# Substitutions in an antibody Fv against a DRTGG domain-containing protein

The target was a DRTGG domain-containing protein from Bacteroidota: MKISEIEKLLEGRVVCCEHKMDLSFEIACASDLMSDVLTLSHDNVLLITGLNNVSTIRTAEMSDIHCVILARNKTANAEMLALAKELGIVIIECPYSVFRASGVLFQTGIKPIY

Starting Fv, numbered sequentially along each chain: VH: EVQLQESGPSLVKPSQTLSLTCSVTGDSATNIIWNWIRKFPGNKLEYMGYINDSDVTGYNPSLESRISITRDTSKNQYYLQLNSVTTEDTATYFCARWEILSDVYYWGQGTTLTVSS VL: QAVVTQESALTTSPGETVTLTCRSSTGAGALRHFLNWVQEKPDHLFTGLIGGMGIRLPGVPARFSGSLIGDKAALTITGAQTEDEAIYFCALPEKVSLVFGGGTKLTVL

Predicted starting complex, target first:
Amino acid sequence: MKISEIEKLLEGRVVCCEHKMDLSFEIACASDLMSDVLTLSHDNVLLITGLNNVSTIRTAEMSDIHCVILARNKTANAEMLALAKELGIVIIECPYSVFRASGVLFQTGIKPIY
Amino acid sequence: EVQLQESGPSLVKPSQTLSLTCSVTGDSATNIIWNWIRKFPGNKLEYMGYINDSDVTGYNPSLESRISITRDTSKNQYYLQLNSVTTEDTATYFCARWEILSDVYYWGQGTTLTVSS
Amino acid sequence: QAVVTQESALTTSPGETVTLTCRSSTGAGALRHFLNWVQEKPDHLFTGLIGGMGIRLPGVPARFSGSLIGDKAALTITGAQTEDEAIYFCALPEKVSLVFGGGTKLTVL
Repeated sequence: MKISEIEKLLEGRVVCCEHKMDLSFEIACASDLMSDVLTLSHDNVLLITGLNNVSTIRTAEMSDIHCVILARNKTANAEMLALAKELGIVIIECPYSVFRASGVLFQTGIKPIY
Repeated sequence: EVQLQESGPSLVKPSQTLSLTCSVTGDSATNIIWNWIRKFPGNKLEYMGYINDSDVTGYNPSLESRISITRDTSKNQYYLQLNSVTTEDTATYFCARWEILSDVYYWGQGTTLTVSS
Repeated sequence: QAVVTQESALTTSPGETVTLTCRSSTGAGALRHFLNWVQEKPDHLFTGLIGGMGIRLPGVPARFSGSLIGDKAALTITGAQTEDEAIYFCALPEKVSLVFGGGTKLTVL
């Protein structure tokens, strides 16, 4: 599922790296525990989180994650946007709760990690 | 204030198993990685491995066949086991707590192990 | 795995500005955002100085700063003091693991 499709399904807004709207994802993870995200062994994981902190983007880069969905109307602050732009990590802001965002994406056939 | 204290034997014979304990006080936070690091004579640091809040571990490939990191959350303790030690394992061993959100490492005081016949 | 390289030793005097460098075999990209600087003082006292993003950690004196100079990470001590005599390590994350430099022994005479 492409970022452009994910943005529409989640009533979201891509706020970084808009030139990457054709990236696609088959696997997703929802977590606020960056200690768990850092230990994932899967590639090209879509991350759904309520943690709007620059550490989320640092964790994404370390874990080879290319797109982060900020749930619950969380917005990326200037520090997050600057780092995400430099690293090429897409950020989607989303009004849905983590549960609702995860549920919408799960129903499209995106697979969980476990 | 978070405090870390390593404990264990100061002398172990070759072929034995090293067992170290890291005791932690003053903390119950999340988003933490617990690390074991050792410093050899001559100021060389080596990363040994980690355990996270979900008991997921990762080890330095050079140690993978003989290392085990575990924890007991009821005691707030973290354990290092290193099997089949040699004199090359003589080092000072540290536990280190990584706070991911602030990107701060808290280091223990270190415990020195000598492996000698 | 990356190879992280530091000067083995540097000498400075109180009041002088000294710069320690750190280079990664994987290039400068990761250095800018992820490299940590750690100080070791006698009796195995390890203290973080500079976190990823070049940010000075809480309680670290303002004379310490982290930057990127060319393809190297740099730790600059502006107005070195005698208590700054220590070994300084840079540490580069590879996912969760850390790759350490060999350490720079700073002498302040």

All structures and binding effects described here were computed rather than measured.

## VL R32T

VL R32, in CDR-L1, formed a salt bridge with target E86. Substituting threonine was predicted to leave binding about as it was. The shorter side chain only grazed target E86, suggesting that the bridge contributed little. The parent sequence kept arginine.

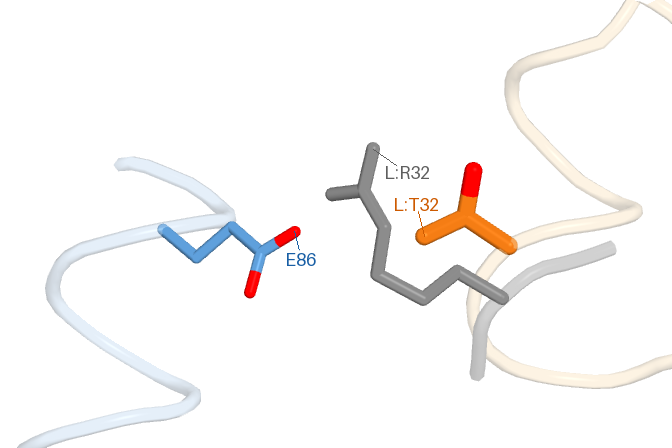
VL R32T beside target E86, with the old side chain gray, the new one orange and the target blue. The close-ups each come from a single predicted structure, whose polar contacts are dashed; some don't hold up in repeat predictions, and the text doesn't count them.

## VH I32H

VH I32, in CDR-H1, only brushed target S35. Per the model, histidine probably impaired recognition severely. It made the same marginal contact, while VL M53 lost its packing against target L83. These contacts did not explain so large an effect.

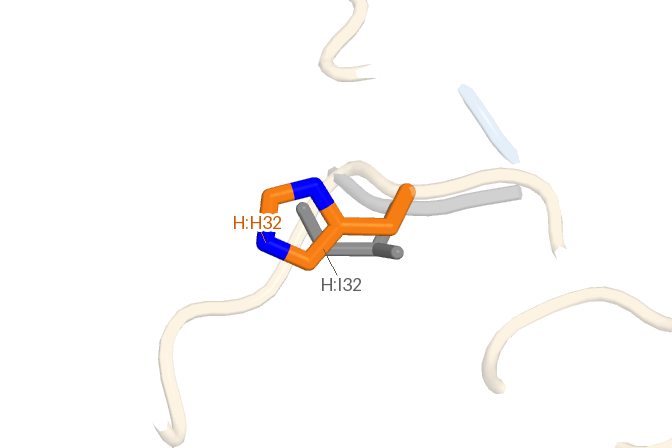
VH I32H, with no target residue near enough to draw.

## VL P93L

VL P93, in CDR-L3, rested against target M62. The leucine variant was expected to bind more tightly than the parent sequence and was carried forward. Leucine still contacted target M62, which VH W98 no longer did, and the VL H33 backbone gained a hydrogen bond to target R58. A larger nonpolar side chain may have suited the methionine, or removing proline may have let the loops settle differently.

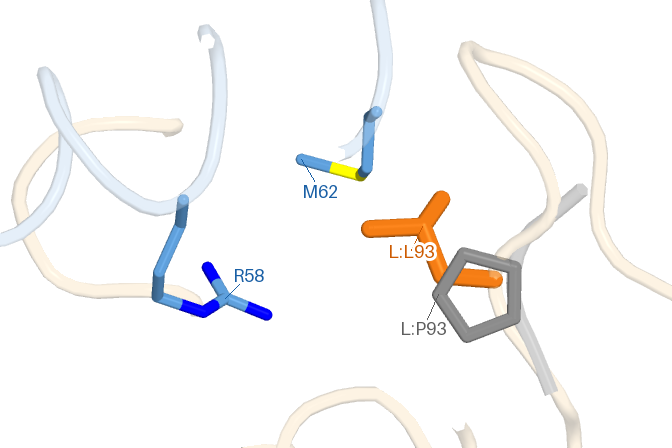
VL P93L with target R58 and M62.

## VH N31V

VH N31, in CDR-H1, hydrogen-bonded to the backbone of target D32 and M34 and lay against target L33. With valine, predicted recognition was far poorer than in the parent sequence. No reliable binding pose emerged, plausibly because valine's side chain cannot replace the amide's hydrogen bonds.

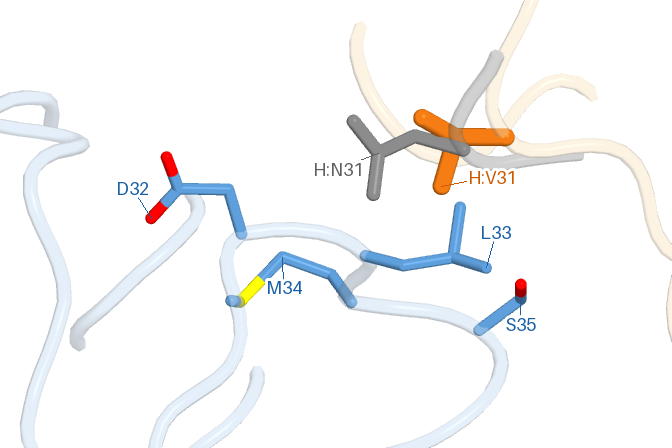
VH N31V with target D32, L33, M34 and S35.

## VH N52Y, VL F34D and VL K95L

VH N52, in CDR-H2, hydrogen-bonded to target D36 and the target S35 backbone. VL F34 packed against target R58, E61 and M62, and VL K95 bonded to the target L40 backbone. With all three substituted, predicted affinity fell sharply. The complex could not be modelled confidently. Aspartate near target E61 may have been repelled, but no substitution could be singled out.

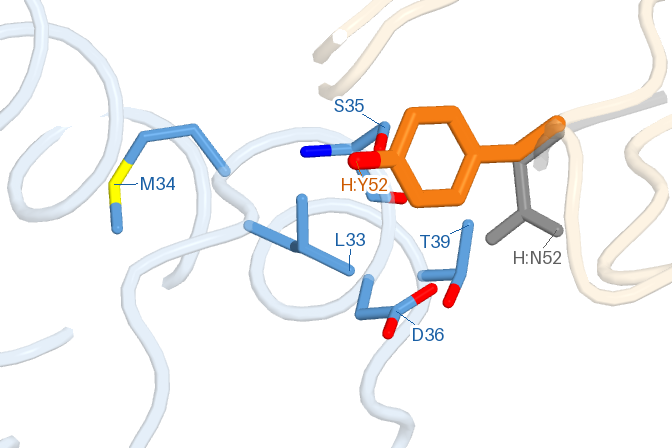
VH N52Y, laid onto the parent's pose, with target L33, M34, S35, D36 and T39.

## VH D53E

VH D53, in CDR-H2, scarcely reached target S35. When introduced here, glutamate improved predicted binding, and it joined the parent sequence. It hydrogen-bonded to target S35, probably because the extra methylene brought the same charge within reach. Packing also appeared between VH L101 and target L51, and between VL K95 and target T39.

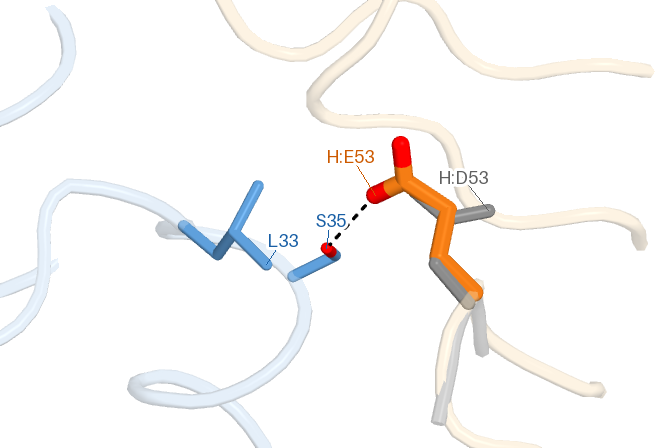
VH D53E with target L33 and S35.

## VH I100S

VH I100, in CDR-H3, nestled against target M34, S35 and L38. Serine was predicted to weaken binding greatly. It only skimmed that patch, and VH L101 traded target L51 for target M34 and S55. A small polar side chain presumably left the largely hydrophobic surface poorly covered.

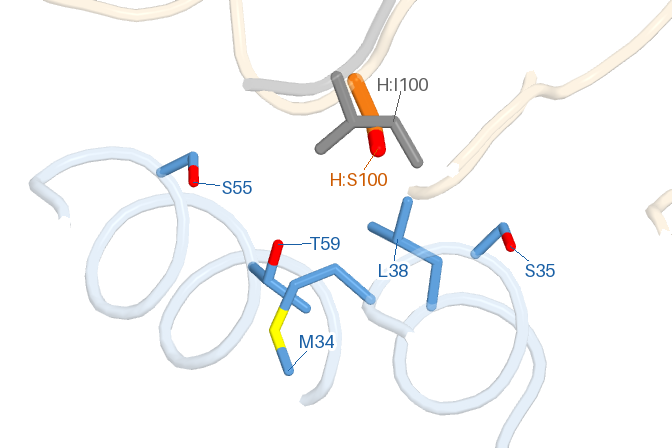
VH I100S with target M34, S35, L38, S55 and T59.

## VH N52T, VL K95W and VL V96I

VH N52 bonded to target S35 and D36. In CDR-L3, VL K95 contacted target L38, T39 and L40, and VL V96 touched target L38. Per the model, this design probably impaired recognition. Threonine packed against target S35 without hydrogen bonding, tryptophan bonded to the backbone of target L38 instead of L40, and isoleucine kept valine's contact. Losing asparagine's bonds was a possible cause, though it was not isolated.

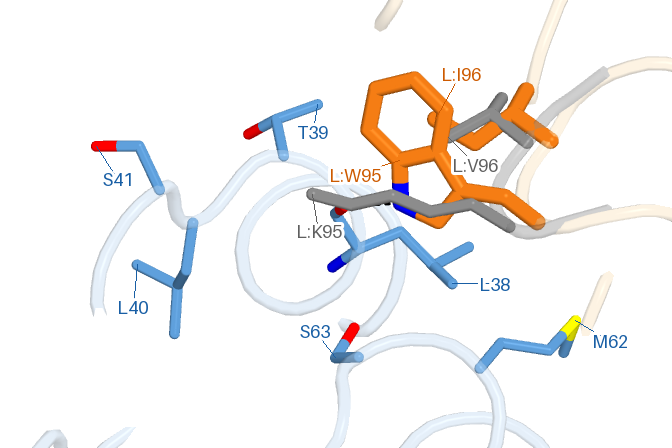
VL K95W and VL V96I with target L38, T39, L40, S41, M62 and S63.

## VH I32F, VH I33D and VH I100V

VH I32 grazed target S35, VH I33 packed against it, and VH I100 covered target M34, S35 and L38. The combined variant was expected to bind far less tightly than the parent sequence. Phenylalanine made no lasting contact, aspartate hydrogen-bonded to target S35, and valine no longer packed against target M34. VH N31 also lost its bonds to the target backbone, so the harm may have been spread across several positions.

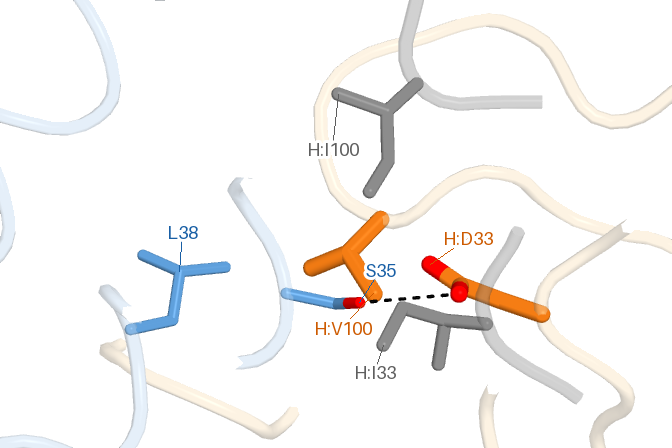
VH I100V and VH I33D with target S35 and L38, the parent laid onto the new pose.

## VH D103T

VH D103, in CDR-H3, formed a salt bridge with target R58. In the threonine variant, modelled recognition was much poorer. Threonine hardly reached the arginine, and new hydrogen bonds from the CDR-H3 backbone to target S55 did not compensate. This charge pair apparently mattered much more than the one at VL R32.

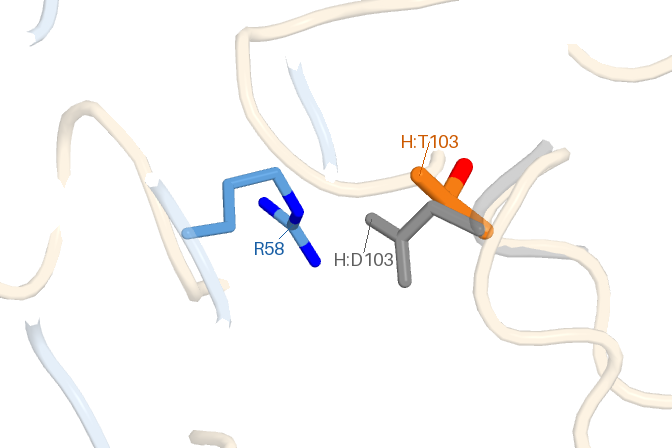
VH D103T with target R58.

## VH N52H

VH N52 bonded to target D36 and the target S35 backbone. For the histidine variant, computed affinity fell steeply. Histidine bonded to both residues and touched target T39, but the backbone bond disappeared, and VH N31, VH E53 and VH S54 lost hydrogen bonds too. The bulkier ring probably disturbed a closely fitted polar network.

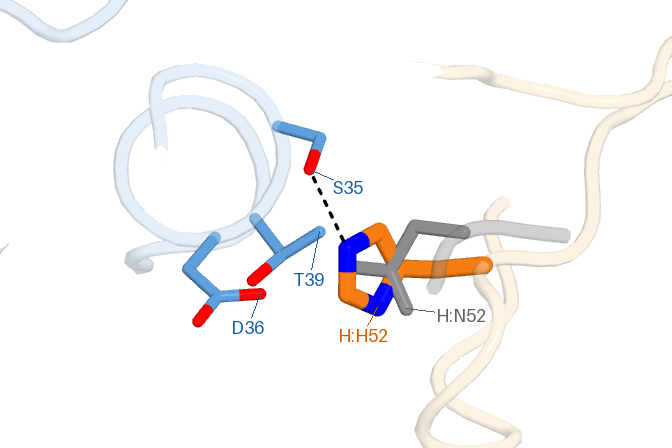
VH N52H with target S35, D36 and T39.

## VH N31I

VH N31 held the backbone of target D32 and M34. Introducing isoleucine badly impaired predicted binding. It packed against target S35 but made neither hydrogen bond. As with valine, a nonpolar side chain seemed unable to stand in for the amide.

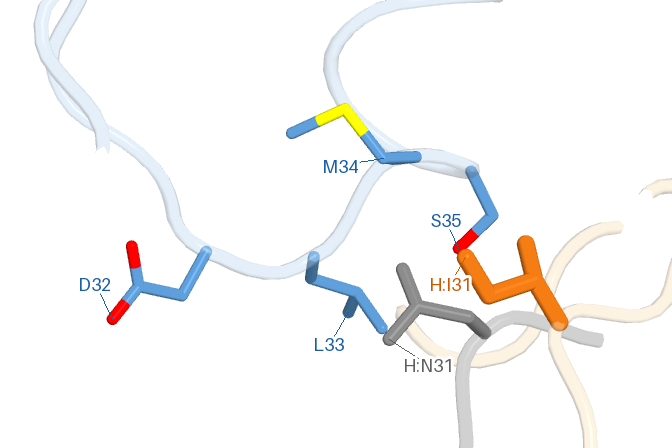
VH N31I with target D32, L33, M34 and S35.

## VH W98F

VH W98, in CDR-H3, leaned on target L38. Phenylalanine weakened predicted binding. It kept no consistent target contact, probably because the smaller ring fell short. VH N31 also lost its bond to target D32, and VH L101 its packing against target L51.

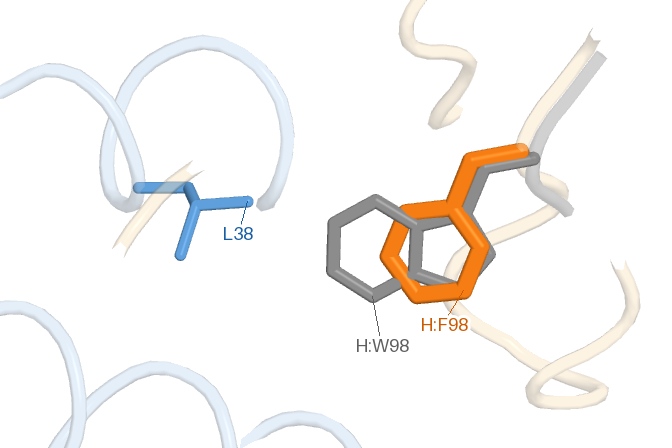
VH W98F with target L38.

## VH N52L, VH W98Y and VL F34T

VH N52 bonded to target S35 and D36, VH W98 touched target L38, and VL F34 spanned target R58, E61 and M62. Per the model, these substitutions probably impaired recognition greatly. Leucine merely packed against target S35, tyrosine only grazed target R58, and threonine retained just target M62. Lost hydrogen bonds and reduced aromatic packing may both have contributed.

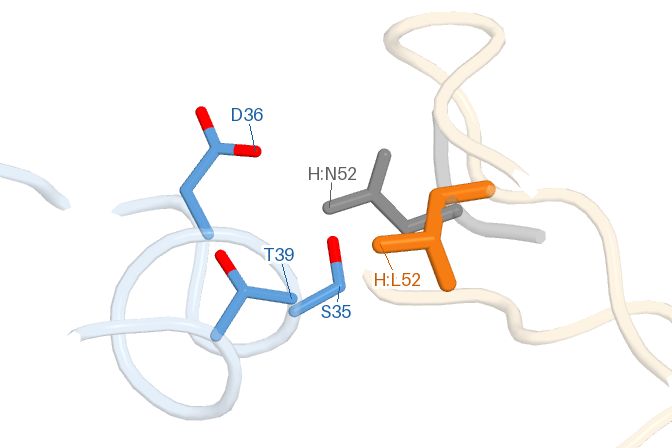
VH N52L with target S35, D36 and T39.

## VH V56I, VL G29R and VL H33N

VH V56, in CDR-H2, touched target T39. In CDR-L1, VL G29 had no stable contact, while VL H33 engaged target R58, L83 and E86. This design was expected to bind more tightly than the parent sequence and replaced it. Isoleucine stayed on target T39, and asparagine kept histidine's hydrogen bonds and its packing against target L83. Arginine added a salt bridge to target E61 and a hydrogen bond to the target L87 backbone. These additions could explain the gain, but none of the substitutions was tried alone.

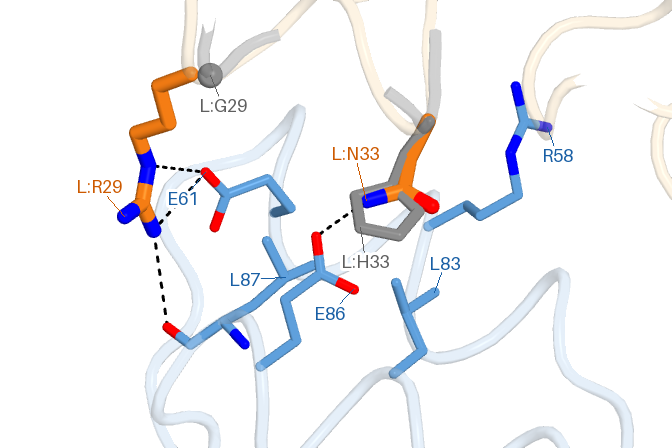
VL H33N and VL G29R with target R58, E61, L83, E86 and L87.

## VH D53E and V56I with VL G29R, H33N and P93L

The best design carried these five substitutions and was predicted to bind far better than the starting Fv: VH: EVQLQESGPSLVKPSQTLSLTCSVTGDSATNIIWNWIRKFPGNKLEYMGYINESDITGYNPSLESRISITRDTSKNQYYLQLNSVTTEDTATYFCARWEILSDVYYWGQGTTLTVSS VL: QAVVTQESALTTSPGETVTLTCRSSTGARALRNFLNWVQEKPDHLFTGLIGGMGIRLPGVPARFSGSLIGDKAALTITGAQTEDEAIYFCALLEKVSLVFGGGTKLTVL

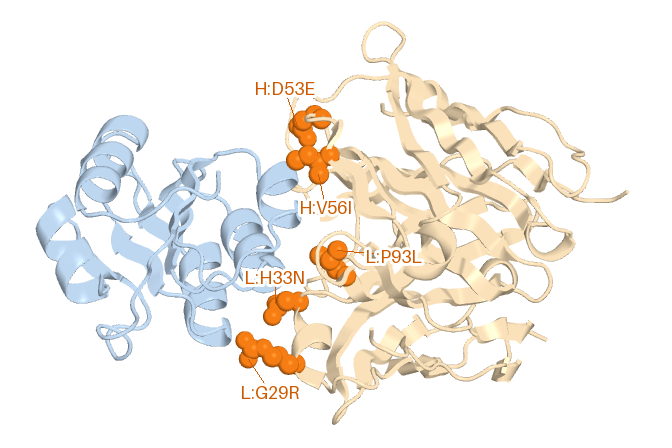
The final complex, with the target pale blue, the binder pale orange and the substituted side chains as orange spheres.

The predictions favored a fitted polar network along target D32 to D36: asparagines at VH 31 and VH 52 to bond with the backbone, and glutamate at VH 53 to reach target S35. Around target M34, L38 and M62, they favored substantial hydrophobic side chains, namely VH I100, VH W98 and VL L93. VL F34 may belong with these, although it was only changed in combination. Target R58 was best met by aspartate at VH 103, and arginine at VL 29 plausibly suited target E61, whereas the VL R32 salt bridge appeared dispensable.

The predictions disfavored nonpolar residues at VH 31, every design that replaced VH N52, smaller side chains at VH 98 or VH 100, and loss of the charge at VH 103. They also disfavored histidine at VH 32, even though that position had almost no contact with the target.